Nanobody binding at an acidic surface of a histidine kinase

The binder covers a surface of helices, loops and strands where exposed acidic side chains lie among nonpolar and aromatic ones. The target is a gammaproteobacterial histidine kinase, possibly a single domain of it, and the binder is a 124-residue nanobody. All structures and outcomes described here are computed rather than measured.

Target sequence: MSNMDYNELVLESMHELRYFNQRLKNLSEQLSIALHAQKIGEDKPINMKPSQADQVRVVAEGILNLSQLFTTRLDFIDVELNPDAIEHLATQQVNIYGKFYKARKMLNSLSREKKVKVHIEADNEVRRVMDAYSIIDILPYLLLDNAIKYSPERSDVYVEFTYYPNCTSIEISSSGPFVGSDEIKNLTKKHFRGRNALNLENCVGRGLGLYFVNYIAELHDITVKYESEKYTYEVDGIPYSNFKVELSVPWE

Starting nanobody: QVQLVESGGGLVQPGGSLRLSCAASGFTFSRSIMAWFRQAPGKEREGVSWLGPTGVKTTYVDSVKDRFTISRHNANNTVYLQMNMLKPEDTAIYYCAARRGYLLRRSESFYKYWGQGTQVTVSS

In silico complex, binder last:
């Protein structure tokens, strides 16, 4: 990796860490407000409605899960700076179907805010395992975060698993800003956002780009394909279409 | 032009030893997983041993574990297979194979570069 590539990797890593930290800060503030509202009189029992207690539980789970992703991201900065270090990291047997379920749960507050539903389905009940580094956990999170973030309100995200003899196909479908064929090749480049995505919500933050999706996929021999369907429709003057990400996970 | 050239095969008696070598060129050897595969007469090709780019991680098929040792010398772009306590069952054409990457993959479908093979025959 060139010296320029190292500097770009450090900068992108810092932006990703700020994004995670901002999400953790927001959840921590929500938790603090909920707990402060219950802190009336030190000698009195805490009285919580069942819906408020459930909300506190969901926020606390979100904090824990994001903290685990943050730790995982930190652990892999060294590998990104020194690729040979990966030989010293262990792999684990991972059920990637389960990691998509976990990622959906972690993004529940975002999906509720955007009124976007995430559906995860499989063509059979056999759940395969794969050898994977811990960084694999971030891959479903990045894919679903992007799908929810760019979807219109009251739309759906679909994750469909198909089990073939030599691979597992995972297709993520969502409604998102149209990406022309001239832009498809650039989706995995650092700092790239499609022309139509840049017009959304004044470009709030960088988000977690598809660059890191490709990096994690390559580490695990996962093929990633992107497609924006040619039929478009407008949402607030921006062309949208069905956007698909297809993962092909090797099965040995 | 990528090239993998095996050497060191031959005829040996049961219980004997052989050392296979594979000289590599035309790709980044130090960032590649090296592997040995073998094909016995009338059988499908099977994996034998796999070695990470820095030589730290190794894996062996059970039938050769504790008898075979895979190693590499990155300065010479060479991978080796030391075969001890040879059995008639080890008779096969042995192939050197390579892929770029760090995650050890056992299936031959992951290996992009292949040598022509060297014959190992174990018989009395």
């Amino acid at each position: 990796m060139s010296n320029m590539d190292y500097n770009e990797l450090v900068l992108e890593s810092m932006h990703e860490l700020r994004y995670f930290n901002q999400r953790l800060k927001n959840l921590s503030e929500q938790l603090s407000i909920a707990l402060h509202a219950q802190k009336i009189g030190e000698d009195k029992p805490i009285n919580m409605k069942p819906s408020q207690a459930d909300q506190v539980r969901v926020v606390a789970e979100g904090i824990l899960n994001l903290s685990q992703l943050f730790t995982t991201r930190l652990d892999f900065i060294d590998v990104e700076l020194n690729p040979d270090a990966i030989e010293h990291l262990a792999t684990q047997q991972v059920n990637i179907y389960g990691k998509f379920y976990k990622a959906r749960k972690m993004l529940n507050s975002l999906s509720r805010e955007k009124k976007v539903k995430v559906h995860i389905e499989a063509d059979n009940e056999v759940r395969r395992v794969m050898d994977a580094y811990s960084i694999i956990d971030i891959l479903p999170y990045l894919l679903l975060d992007n799908a929810i973030k760019y979807s219109p309100e009251r739309s759906d995200v679909y994750v469909e698993f198909t089990y073939y003899p030599n691979c597992t196909s995972i297709e993520i479908s969502s409604s998102g800003p149209f990406v022309g064929s001239d832009e498809i090749k650039n989706l995995t480049k650092k700092h790239f956002r499609g022309r139509n995505a840049l017009n959304l919500e004044n470009c709030v933050g960088r988000g977690l780009g598809l660059y890191f999706v490709n990096y994690i996929a390559e580490l695990h021999d996962i093929t990633v394909k992107y497609e924006s369907e040619k039929y478009t429709y407008e949402v607030d003057g921006i062309p949208y279409s069905n956007f698909k990400v297809e993962l092909s996970v090797p099965w040995e | 032009q990528v090239q993998l050239v095996e050497s060191g095969g031959g005829l040996v008696q049961p219980g004997g030893s052989l050392r296979l070598s594979c000289a590599a060129s035309g790709f980044t050897f130090s960032r590649s997983i090296m592997a040995w595969f073998r094909q016995a007469p009338g059988k499908e090709r099977e994996g034998v041993s796999w070695l990470g780019p820095t030589g730290v991680k190794t894996t062996y098929v059970d039938s050769v574990k504790d008898r075979f040792t895979i190693s590499r010398h990155n300065a010479n772009n060479t991978v080796y297979l030391q075969m001890n306590m040879l059995k008639p069952e080890d008779t096969a054409i042995y192939y050197c194979a390579a892929r770029r990457g760090y995650l050890l993959r056992r299936s031959e479908s992951f290996y992009k570069y292949w040598g022509q093979g060297t014959q190992v025959t174990v018989s009395s």

Numbering runs sequentially along each chain and follows no antibody scheme. In the starting model, the binder's CDR2 loop lies against the target's helical Asp84 and Glu87. CDR3 reaches from that helix to target Tyr133 and His220, and forms salt bridges with Asp221 and the terminal Glu252. This design is the initial running best.

1. Grafting S107N onto the running best leaves its predicted grip on the target essentially unchanged. Binder residue 107, in CDR3, hydrogen-bonds to target Glu252 through its backbone, which asparagine does just as serine did. The edit is not kept.

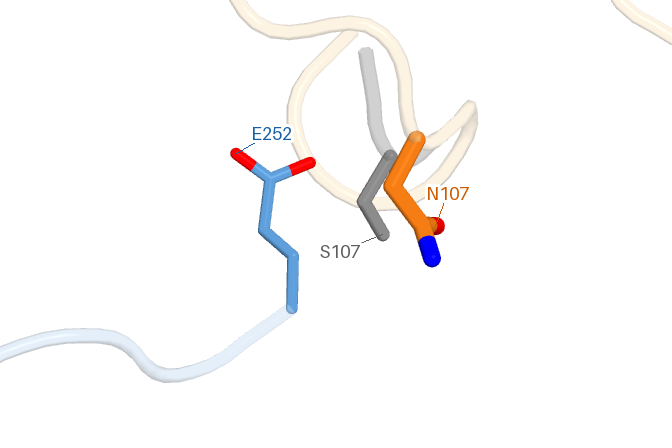
S107N beside target Glu252, with the old side chain in gray, the new one in orange and target residues in blue. These views use one predicted model apiece and draw its polar contacts as dashes; a bond that most other predictions lack is treated as absent in the text.

2. With G52V and F110Y together, the modelled hold of the binder loosens. Binder Gly52 in CDR2 only grazes target Glu87, while Phe110 in CDR3 rests against Asp221, Pro250 and Glu252. The variant cannot be placed reliably on the target, so its contacts offer no explanation, and both edits are dropped.

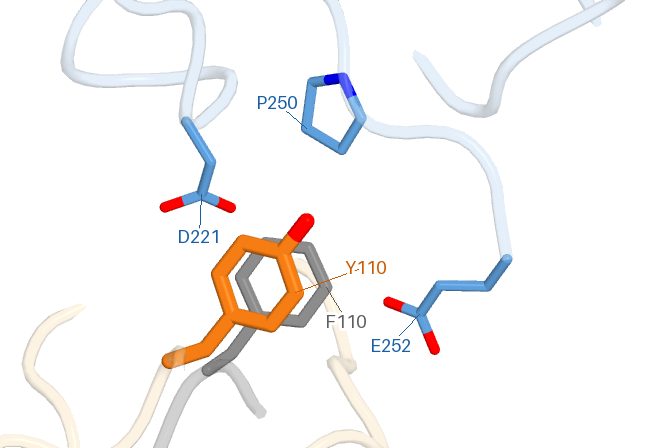
F110Y with target Asp221, Pro250 and Glu252.

3. Carrying K57R, the binder is about unchanged in predicted binding. In CDR2, Lys57 lies against target Glu87 and hydrogen-bonds to the backbone of Leu89. Arginine loses that bond but keeps the Glu87 contact and the positive charge, which may be enough. Lysine stays.

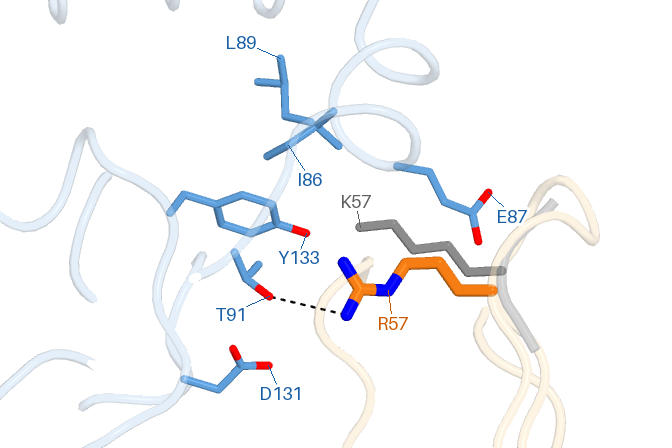
K57R among target residues including Glu87, Leu89 and Tyr133.

4. The R99N and S107M variant, set against the running best, is predicted to be a weaker binder. In CDR3, Asn99 has no lasting contact to replace the salt bridge from Arg99 to target Asp221. Met107 keeps the backbone bond to Glu252 and adds packing there, while binder Tyr102 trades target Pro83 for Leu219. The lost charge pair is the likelier cause, although it is not tested alone. Neither edit is retained.

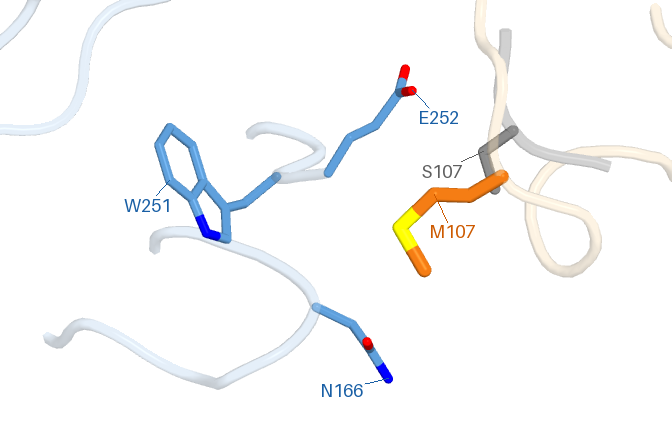
S107M with target Asn166, Trp251 and Glu252.

5. The K57D substitution reduces predicted affinity. Aspartate gives up the lysine's contacts with target Glu87 and Leu89 and forms no stable ones of its own. Since arginine is tolerated here, the probable fault is a short, negative side chain next to the Glu87 carboxylate. The edit is discarded.

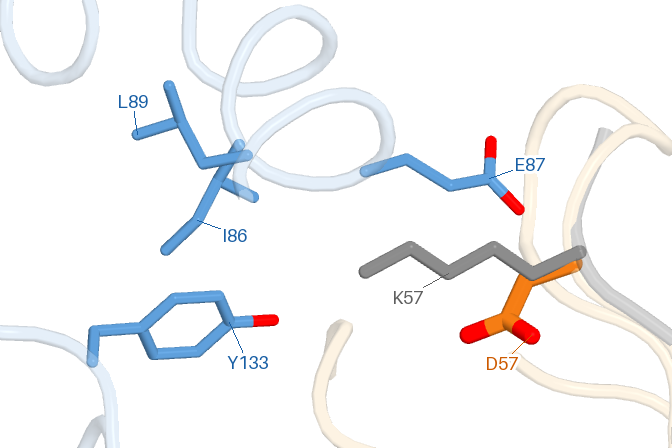
K57D with target Ile86, Glu87, Leu89 and Tyr133.

6. Grafting T54I and L103I onto the running best improves its predicted grip. In CDR2, Ile54 lacks the threonine's side-chain hydrogen bond to target Glu87, but keeps the backbone bond and extends its packing from Asp84 and Glu87 to His88. Binder Gly55 and Val56 gain backbone bonds to Glu87, and Val56 also leans on it. In CDR3, Ile103 meets target Tyr133 and His220 as leucine did. Binder Tyr102 loses touch with Pro83, and Phe110 with Asp221. The contacts suggest that CDR2 seats more closely around Glu87, but neither edit can be credited alone. The pair becomes the running best.

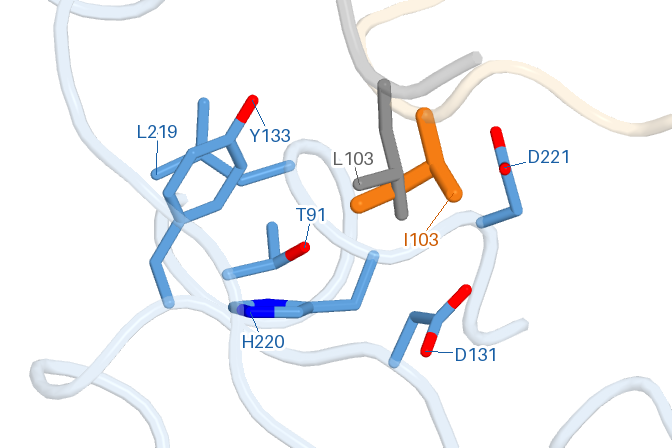
L103I among target residues including Asp131, Tyr133 and His220.

7. With R106Y, the predicted hold loosens. The tyrosine in CDR3 preserves the arginine's backbone bond to target Glu252 and adds packing there, and binder Pro53 gains contact with Glu87. However, hydrogen bonds disappear from binder Gly55 to Glu87, from Lys57 to Leu89 and from Tyr102 to Tyr133. These distant losses, or the removal of positive charge near an acidic patch, may outweigh the gains. Arg106 stays.

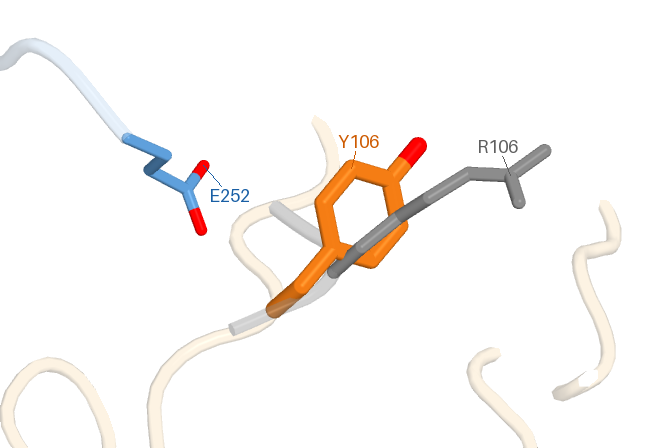
R106Y beside target Glu252.

8. Carrying P53I, the binder is improved in predicted binding. Pro53 in CDR2 only brushes target Glu87, whereas isoleucine rests against it and makes a backbone hydrogen bond. Proline has no amide hydrogen to donate, so replacing it plausibly lets the loop engage the carboxylate more fully. Binder Arg31 in CDR1 also gains a salt bridge to target Asp84. This design becomes the running best.

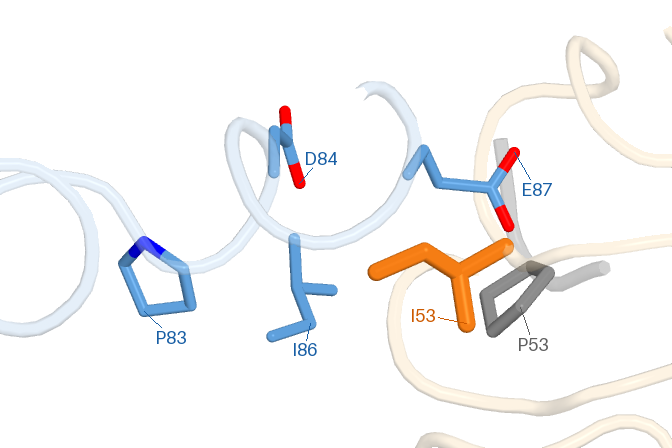
P53I with target Pro83, Asp84, Ile86 and Glu87.

9. The R31N variant is computed to bind about as well as the running best. Asparagine loses both the arginine's packing on target Pro83 and its salt bridge to Asp84. This CDR1 contact therefore seems dispensable, perhaps because an exposed charge pair gains little over hydration. The edit is not adopted.

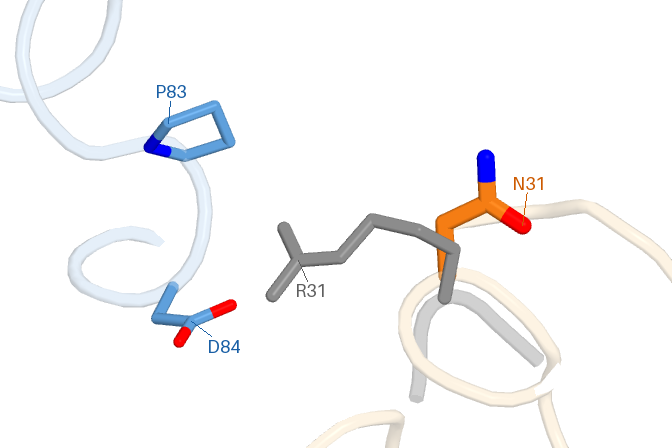
R31N with target Pro83 and Asp84.

10. The paired R31K and R106N substitutions reduce predicted affinity. Binder Lys31 does not sustain the contacts with target Pro83 and Asp84, and Asn106 loses the arginine's now marginal touch on Glu252, although Ile54 picks up contact with His88. Because the Arg31 contacts prove expendable in step 9, suspicion falls on position 106, where both replacements remove a positive charge. That remains an inference, and both arginines stay.

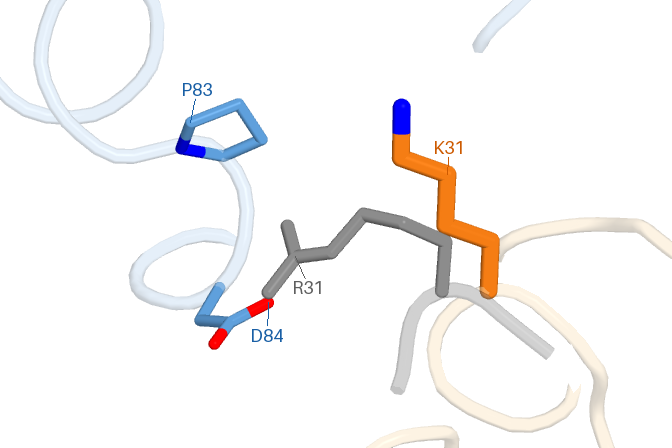
R31K with target Pro83 and Asp84.

11. Grafting G52V and F110L onto the running best greatly loosens its predicted grip. Binder Val52 loses the glycine's faint contact with target Glu87, neighbouring Ile53 lets go of Glu87, and the Arg31 salt bridge breaks. Leu110 scarcely reaches Glu252, where phenylalanine covered both it and Pro250, though binder Arg105 adds packing on Glu252. Valine may distort CDR2, and leucine may be too small to replace the ring. As in step 2, the positions change together and cannot be separated. Both edits are dropped.

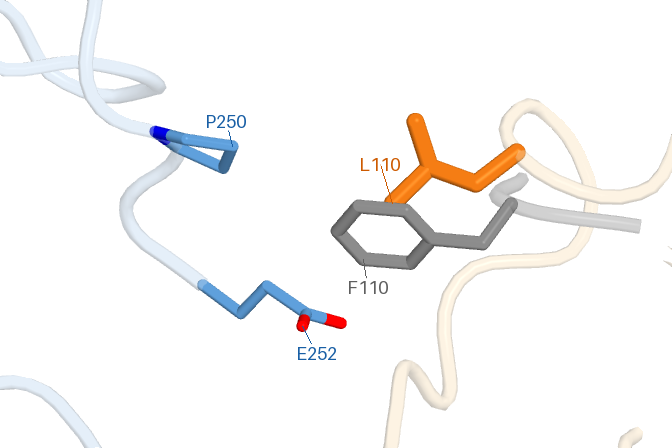
F110L with target Pro250 and Glu252.

12. With V56I, the modelled hold is about the same. Isoleucine loses the valine's packing against target Glu87 and His88 but retains the backbone bond to Glu87, which suggests that this bond matters more. Valine stays.

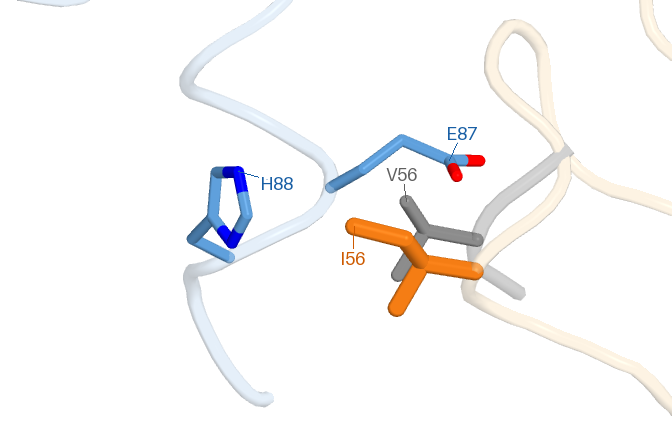
V56I with target Glu87 and His88.

13. Carrying S107F, the binder is essentially unchanged in predicted binding. The backbone bond to target Glu252 gives way to packing against the same residue. With asparagine also tolerated, binder position 107 appears permissive. Serine is retained.

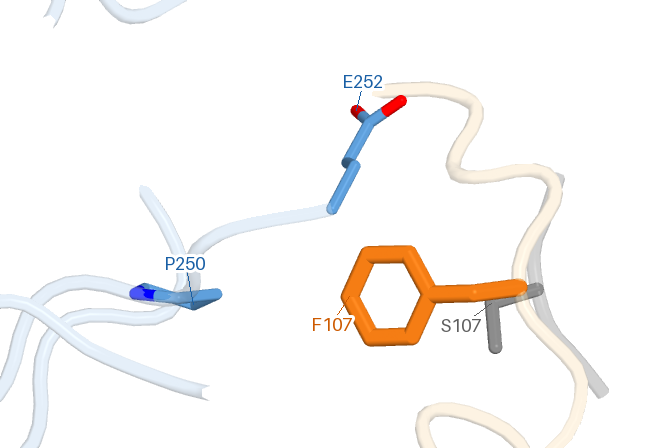
S107F with target Pro250 and Glu252.

14. The V56E variant is predicted to be a far weaker binder than the running best. Glutamate loses the valine's contacts with target Glu87 and His88, and the binder shifts on the target. Binder Ile53 and Gly55 lose their backbone bonds to Glu87 and Ile54 leaves Asp84, while Phe110 regains Asp221. Repulsion from Glu87 is the likely cause, as in step 5. The edit is discarded.

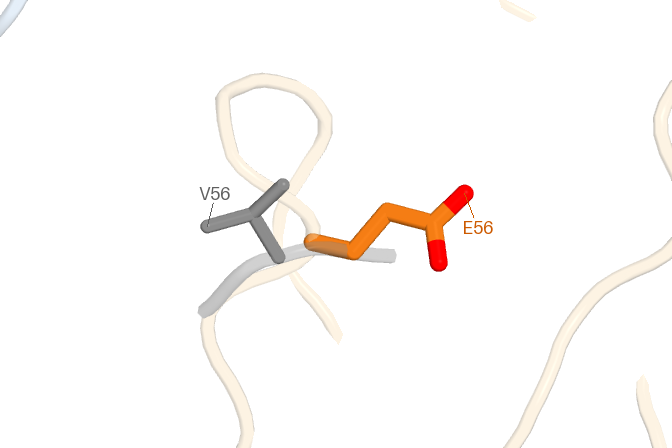
V56E, with the old binder laid onto the new pose and no target residue near enough to be drawn.

The best design overall is that of step 8, carrying P53I, T54I and L103I. It is predicted to bind far better than the starting nanobody, with moderate confidence in the modelled interface.

Final nanobody: QVQLVESGGGLVQPGGSLRLSCAASGFTFSRSIMAWFRQAPGKEREGVSWLGIIGVKTTYVDSVKDRFTISRHNANNTVYLQMNMLKPEDTAIYYCAARRGYILRRSESFYKYWGQGTQVTVSS

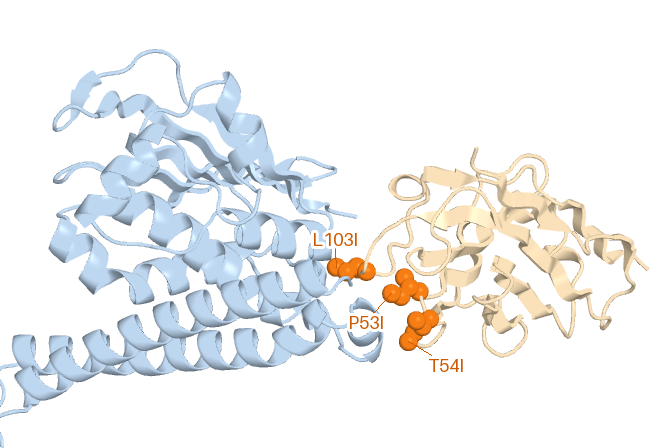
The whole final complex, with the target in pale blue, the binder in pale orange and the side chains that differ from the start as orange spheres.

The predictions favor a CDR2 whose backbone, from binder position 53 to 57, hydrogen-bonds to target Glu87. They favor isoleucine over proline at 53, branched nonpolar side chains at 54 and 56, and lysine or arginine at 57. In CDR3, the best model uses Arg99 and Arg105 to pair with target Asp221, with Arg105 also reaching Glu252. Binder Tyr102 lies against Ile86, Glu218 and Leu219, and Ile103 against Tyr133 and His220. Positions 31 and 107 tolerate the single changes tried. The predictions argue against acidic residues at 56 or 57 and against losing Arg106. Gly52, Arg99 and Phe110 are also best kept, although the evidence for each comes only from paired edits.